Designing a Minibinder for a Maricaulis STAS/SEC14 Protein

How do you cover a patch of greasy helical side chains while also satisfying the acids, histidines and exposed backbone around it? That is the problem posed by our target, a STAS/SEC14 domain-containing protein from unclassified Maricaulis.

Here is the target sequence: MTYTVAYQSAHRSAELTHHEKVDLQEIHESRKELARVANANSTRGALINILDSEIVAAPVDIIDNVRGLIEELKPGCRLAFVAVPEAQEVISMVVTTVAHGHGAKVMGFADLDEARSWIRGASRPA

And here is our starting binder, with 85 residues and three helices: QTSEEQMQKFWELIGESRSPEEQLKILEKLVDEKEAYLDKVIAELKKKKDDDDDDDLEEKIKSKEKRKERNRQFLDAFKEEVARQ

In silico complex, binder last:
Amino acid sequence: MTYTVAYQSAHRSAELTHHEKVDLQEIHESRKELARVANANSTRGALINILDSEIVAAPVDIIDNVRGLIEELKPGCRLAFVAVPEAQEVISMVVTTVAHGHGAKVMGFADLDEARSWIRGASRPA
Amino acid sequence: QTSEEQMQKFWELIGESRSPEEQLKILEKLVDEKEAYLDKVIAELKKKKDDDDDDDLEEKIKSKEKRKERNRQFLDAFKEEVARQ
């Protein structure tokens, strides 16, 4: 179980990065730390990077975790989810759709730099 | 249509106003397409395993079967989320 949470002042983001297999315990712990760092620094966004990981927690628990994160983050905090297009396509789509349904300003990305740019204020074309 | 193109289109659709029921239909189509793709890959691996009883092939088959099950579990969990709304 390995993850890092870092405040990236240059991007105004709190960034959670998962590595290897990610179980329910890691999801719970990392969510709380991500929200803590984001709120303590009043970041513009929070970013979850699963590119180098396999999320093995049950889907219902992942959805519950997303809901809990949105409830913990300050209003208006952007949420970026960075995932591998083919291997992590379904989880990324479910997570972003759930977050959107709960009122989060959320977006999915395959590229970390694009996610950071969006958090800083880049718009998506209409 | 590649998986990368599908994901891009889906993320663009998230930026639009879409009902939960419409989002569910889009996700169902995605999961069905991924399942069909995985079924083809599994069938090919099983043919190779019949010709060469390789433990690596057995492991790859199990991995793809697990991926199918997990994709379906995500869809089911999302259906429950939509039903609550």

Every structure and every change in binding here is computed, not measured. Each variant is built on the running best and compared with it. Residues belong to the binder unless I assign them to the target.

1. If this binder is edited by Q23R, Q73E, F74D and R84S, it is predicted to bind far less strongly. F74, on helix 3, ordinarily sits among target P59, I62, V90, I91 and V94, where burying a carboxylate is probably costly. The variant cannot be placed reliably, however, so that remains an inference.

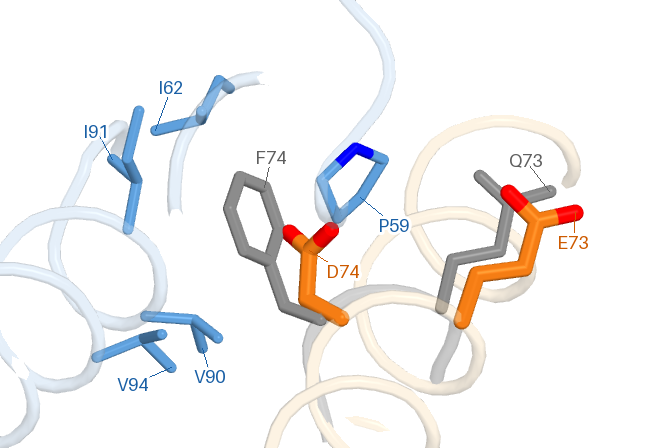
F74D and Q73E overlaid on the earlier pose near target P59, I62 and V94, with old side chains gray, new ones orange and target residues blue. Dashes in these pictures mark polar contacts in a single prediction; the description keeps to bonds found in a majority of the models.

2. On the matter of W11F, R70Y and A77S, predicted binding suffers badly. In the starting design, R70 hydrogen-bonds to the backbone of target I55 and A57, while A77 rests against target P59 and V60. Either spot may be disturbed, but we have no trustworthy pose to check.

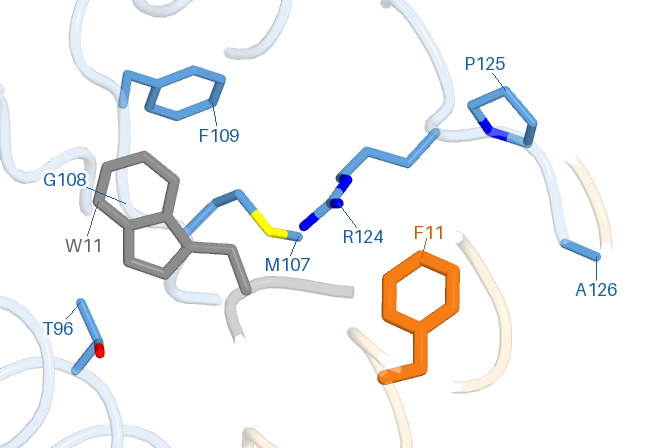
W11F overlaid on the earlier pose, beside target T96, M107 and R124.

3. Carrying K34A, F74T and R84A, the binder is greatly impaired in predicted binding. Alanine cannot keep K34's salt bridges to target E86 and E89, and threonine offers less hydrophobic surface than F74. With the pose again uncertain, we cannot divide the blame.

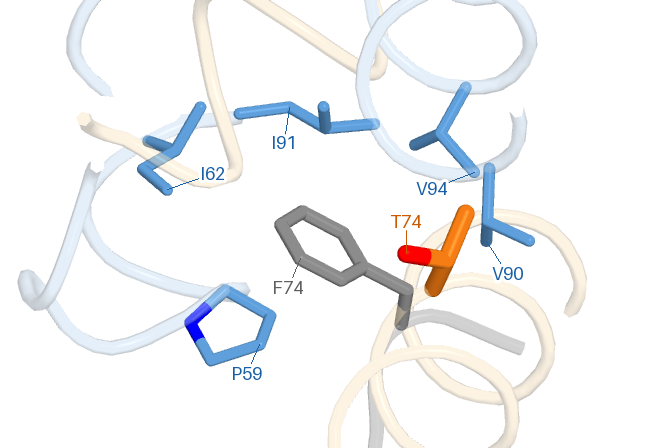
F74T overlaid on the earlier pose, among target P59, I62, V90, I91 and V94.

4. In this binder, L30F, F74H and A77R sharply reduce modelled binding. H74 keeps target P59 and I91 but gives up I62, V90 and V94, and F30 leaves target E89. Although R77 reaches target I63, E81 loses its hydrogen bond to target H102. Helix 3 may sit less snugly.

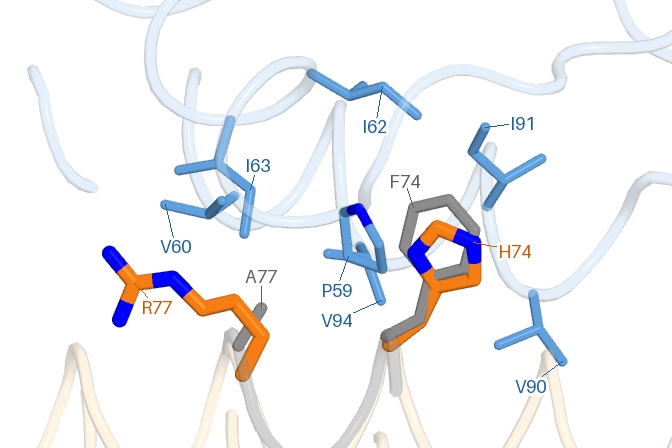
F74H and A77R with target P59, V60, I63 and I91.

5. Against the target, the F10P, Y37H and N71F variant is predicted to perform worse than the running best. P10 and F71 still meet target M93 and V90, respectively, but V31 loses target V90 and E81 its salt bridge to target R67. Proline, lacking a backbone NH, may also unsettle helix 1.

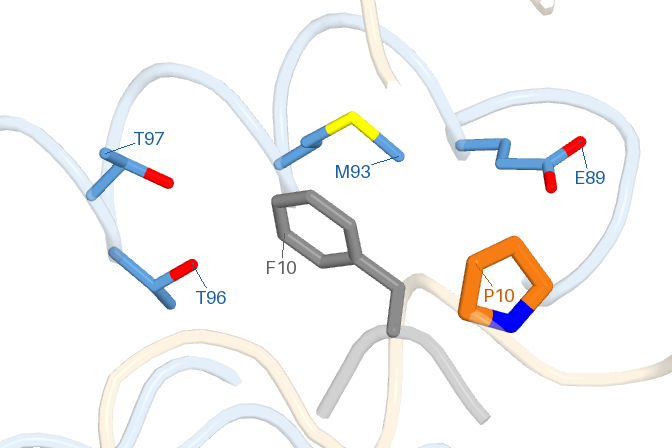
F10P beside target E89, M93, T96 and T97.

6. If we swap in S3D, R70S and Q73M, the binder is expected to bind less strongly. Position 3 trades a hydrogen bond to target E89 for likely repulsion from target E86, and S70 lets go of the target's I55 to A57 loop. M73's closer contact with target P59 apparently cannot compensate.

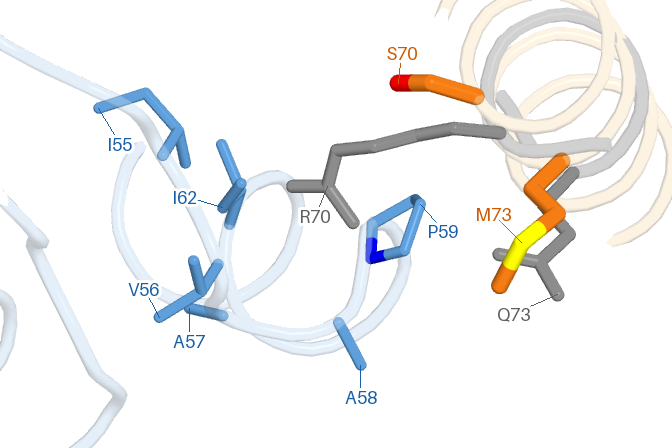
R70S and Q73M near target I55, V56, A57 and P59.

7. With W11Y, R67D and Q73Y, computed binding suffers. Y11 gains packing and a hydrogen bond to target S92, and Y73 settles against target P59. But D67 abandons target A87 and brings an acid toward an already acidic loop, which may outweigh those gains.

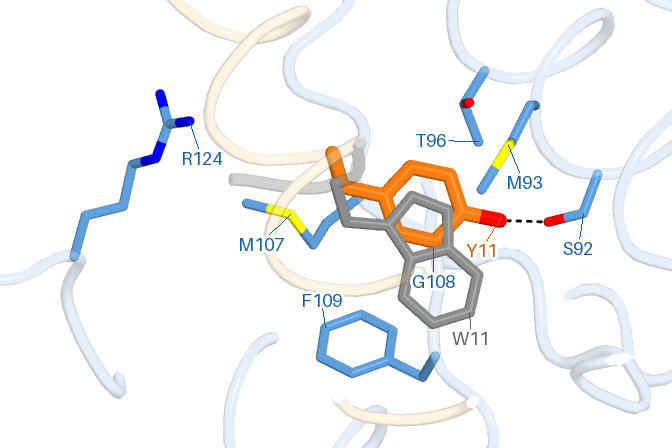
W11Y with target S92, M93, T96, M107 and G108.

8. Carrying R18K, Q23E and E81Y, the binder is improved in predicted binding and replaces the starting design as the running best. Y81 gives up the salt bridge to target R67, keeps the hydrogen bond to target H102, and lies against target I63, V98 and H102. A ring with a polar tip seems to suit this mixed surface. The other swaps leave their contacts unchanged, though they may contribute.

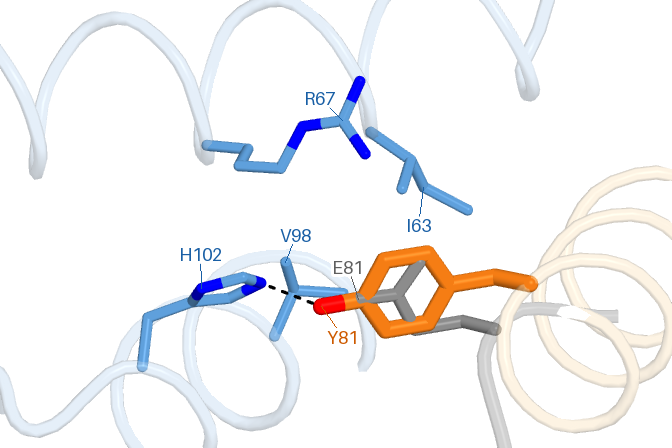
E81Y among target I63, R67, V98 and H102.

9. In this binder, M7V, E12D and R70L greatly reduce predicted binding. V7 still meets target E89 and M93, and position 12 stays off the interface. Suspicion falls on L70, which loses the hydrogen bonds to the backbone of target I55 and A57 and offers no packing in return.

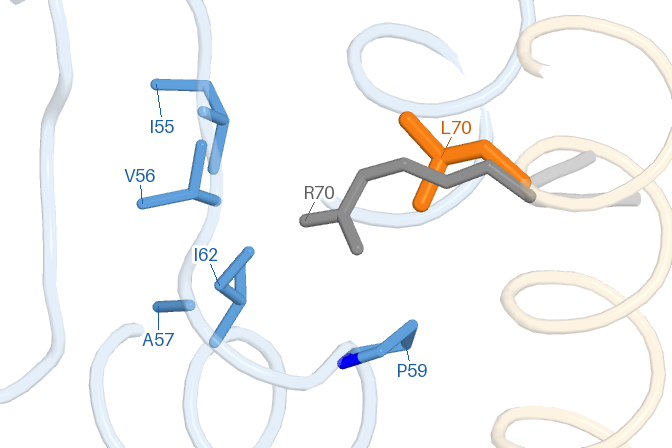
R70L beside target I55, V56 and A57.

10. The I14M, E23D, F78H and Y81F variant performs far worse than the running best in the prediction. Positions 14, 23 and 27 all loosen from target T97, and F81 cannot hydrogen-bond to target H102. H78 keeps its neighbours, but its polar ring probably suits target V94 and V98 less well.

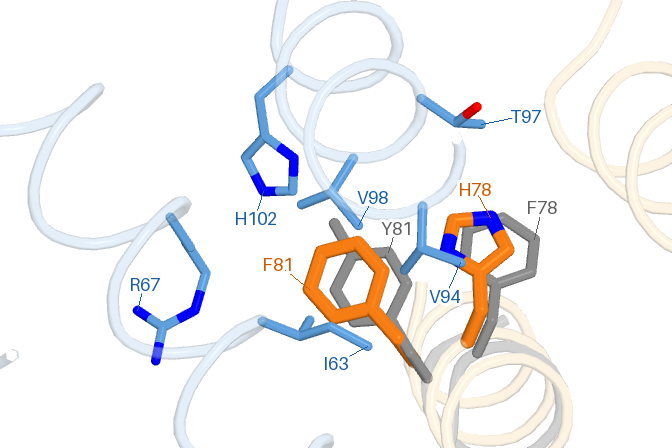
Y81F and F78H with target I63, V94, T97, V98 and H102.

11. If this binder is edited by E23N, L30F, F74W and E80L, it is predicted to bind about as strongly. W74 fits the hydrophobic patch and adds target V90, while R70 loses target I55 and V56, and L27 loses target T97. Gains and losses may cancel, and we keep the running best.

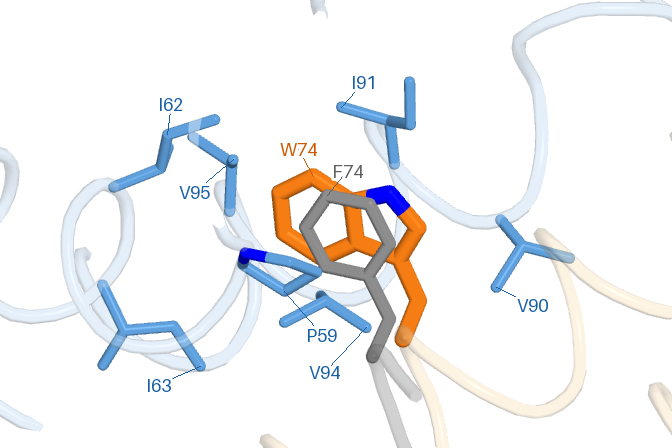
F74W among target P59, I62, V90, I91 and V94.

12. On the matter of L27Y, R67Q and E80D, modelled binding suffers heavily. Y27 hydrogen-bonds to target T97 and the M93 backbone, and Q67 trades target A87 for the E86 backbone. Meanwhile, I14 and E23 lose target T97. New hydrogen bonds must repay the cost of shedding water, and perhaps these do not.

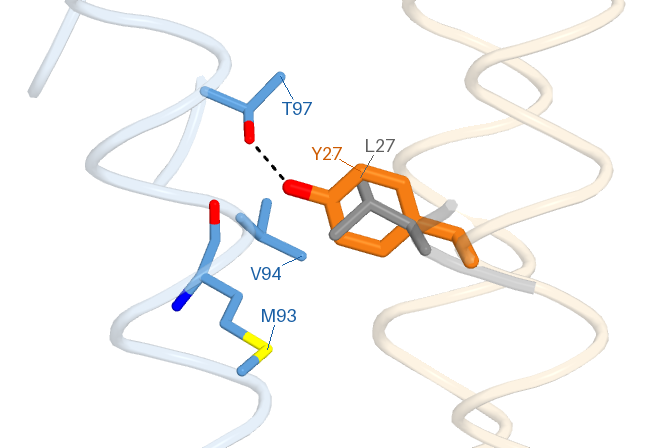
L27Y beside target M93, V94 and T97.

13. Carrying R67I, Q73E and D76A, the binder is improved in computed binding, and all three swaps go forward. I67 keeps the contact with target A87 using a purely nonpolar side chain, plausibly a better match for a methyl group. L38 now meets target E86, and K64 forms a salt bridge with it. E73 only grazes the target, and A76 makes no lasting contact.

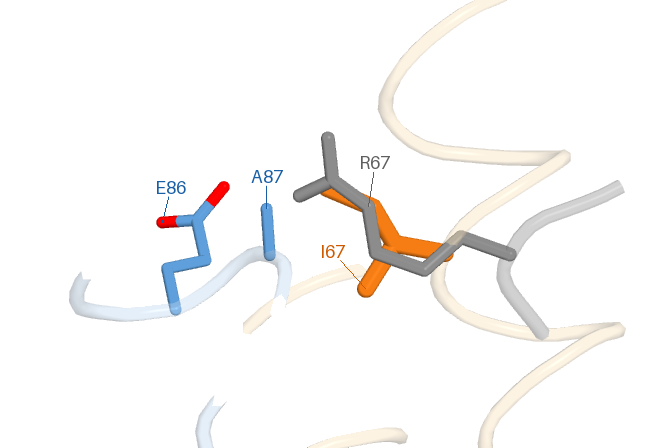
R67I next to target E86 and A87.

14. In this binder, E23D, L38H and R70W hardly alter predicted binding, so the running best stands. H38 loses target E86, and W70 forfeits arginine's backbone hydrogen bonds. Notice, though, that its broad ring lies against target I55 and P59, which may make up the difference.

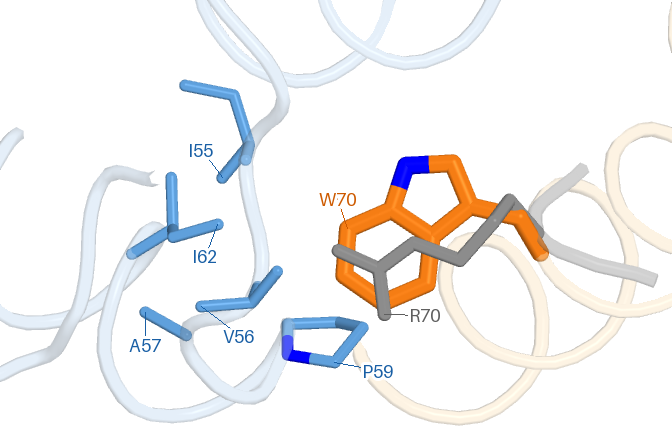
R70W with target I55, A57 and P59.

15. Against the target, the E4Q, Q6R, M7Q and G15V variant is predicted to perform better, and it becomes the running best. Q4 hydrogen-bonds to target E114, R6 forms a salt bridge with target E89, and V15 leans on target H100. Together, these seem to outweigh looser packing at position 7 and the loss of S3's hydrogen bond to target E89.

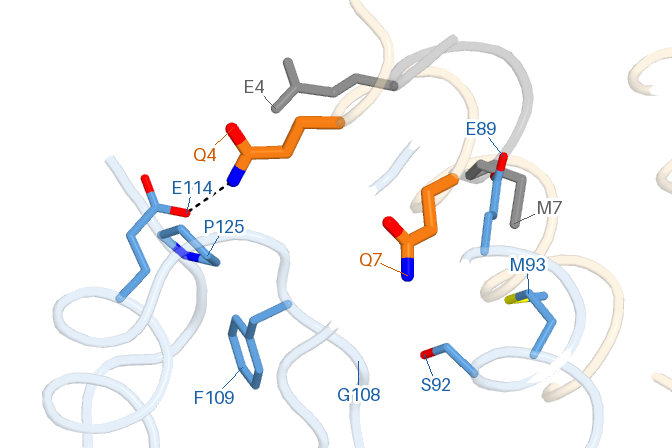
M7Q and E4Q near target E89, M93 and E114.

16. If we introduce K29T, F74T and R84A, the binder is expected to bind about as strongly, and the swaps are not kept. T74 still meets target P59, I91 and V94, trading I62 for V90, while A84 loses a salt bridge to target D64. Recall that variant 3 also carries F74T and R84A. That casts suspicion on its K34A, although the surrounding binder has changed too.

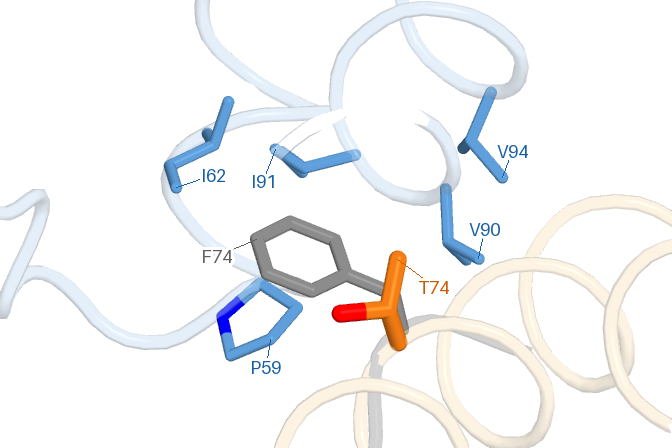
F74T among target P59, I62, V90, I91 and V94.

17. With F10M, L27Q and Y81F, predicted binding suffers. F81 again lacks the hydrogen bond to target H102. Q27 gains hydrogen bonds but puts a polar amide against target M93 and V94. Either swap could be responsible, and K34 and R84 also lose polar contacts.

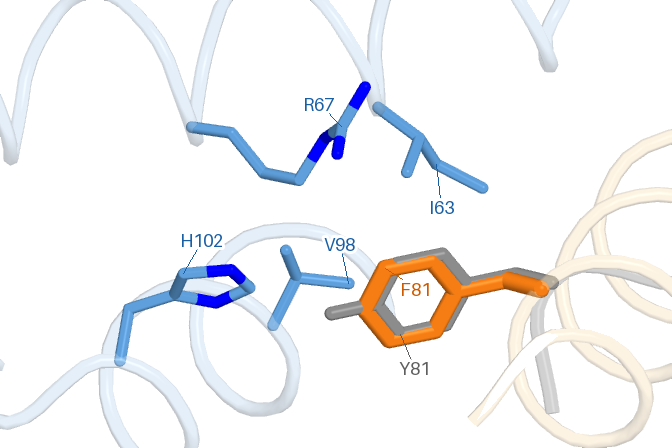
Y81F with target I63, R67, V98 and H102.

18. Carrying S3I, R6K and L27I, the binder is essentially unchanged in modelled binding, so the running best stays. I27 keeps target T97 and shifts from target M93 to V94. K6 drops the salt bridge to target E89, suggesting that this bridge is dispensable or is offset, perhaps by R70 regaining target V56.

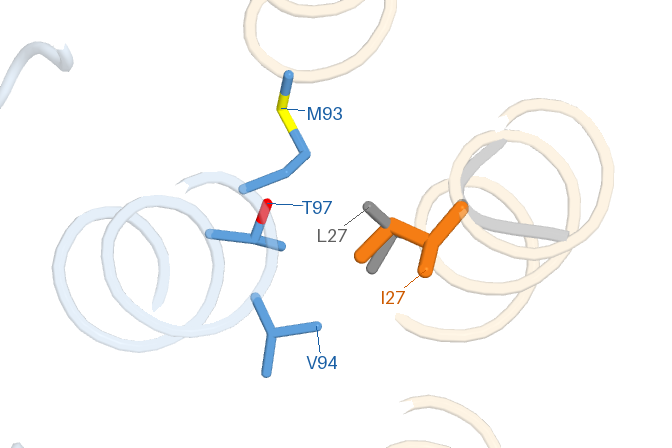
L27I beside target M93, V94 and T97.

The overall best is therefore variant 15, predicted to bind far better than the start, with a confidently modelled interface. It carries E4Q, Q6R, M7Q, G15V, R18K, Q23E, R67I, Q73E, D76A and E81Y.

Here is its sequence: QTSQERQQKFWELIVESKSPEEELKILEKLVDEKEAYLDKVIAELKKKKDDDDDDDLEEKIKSKEKIKERNREFLAAFKEYVARQ

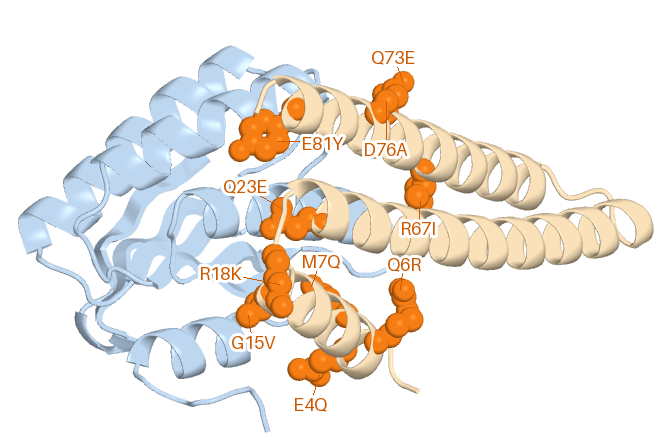
The final complex, with the target pale blue, the binder pale orange and side chains that differ from the start as orange spheres.

So what does this target want? Because the swaps come in groups, each preference is an inference. The predictions favor a nonpolar centre, with L27, F74, A77 and F78 covering the target helices from P59 to I62 and from I91 to V98. Position 74 can accept tryptophan or, in the later binder, threonine. Around that centre, they favor tyrosine at 81 for target H102, isoleucine at 67 for target A87, and a side chain at 70 that engages the target's I55 loop, as arginine or tryptophan does. They also favor valine at 15 against target H100, and basic or amide partners, such as K34, K64, R6 and Q4, for target E86, E89 and E114.

The predictions argue against aspartate or histidine in the nonpolar centre, polar replacements at 27 or 77, acids facing target E86, proline within helix 1, and removing Y81's hydroxyl. Extra hydrogen bonds alone do not ensure better predicted binding, particularly when they come at the expense of good packing.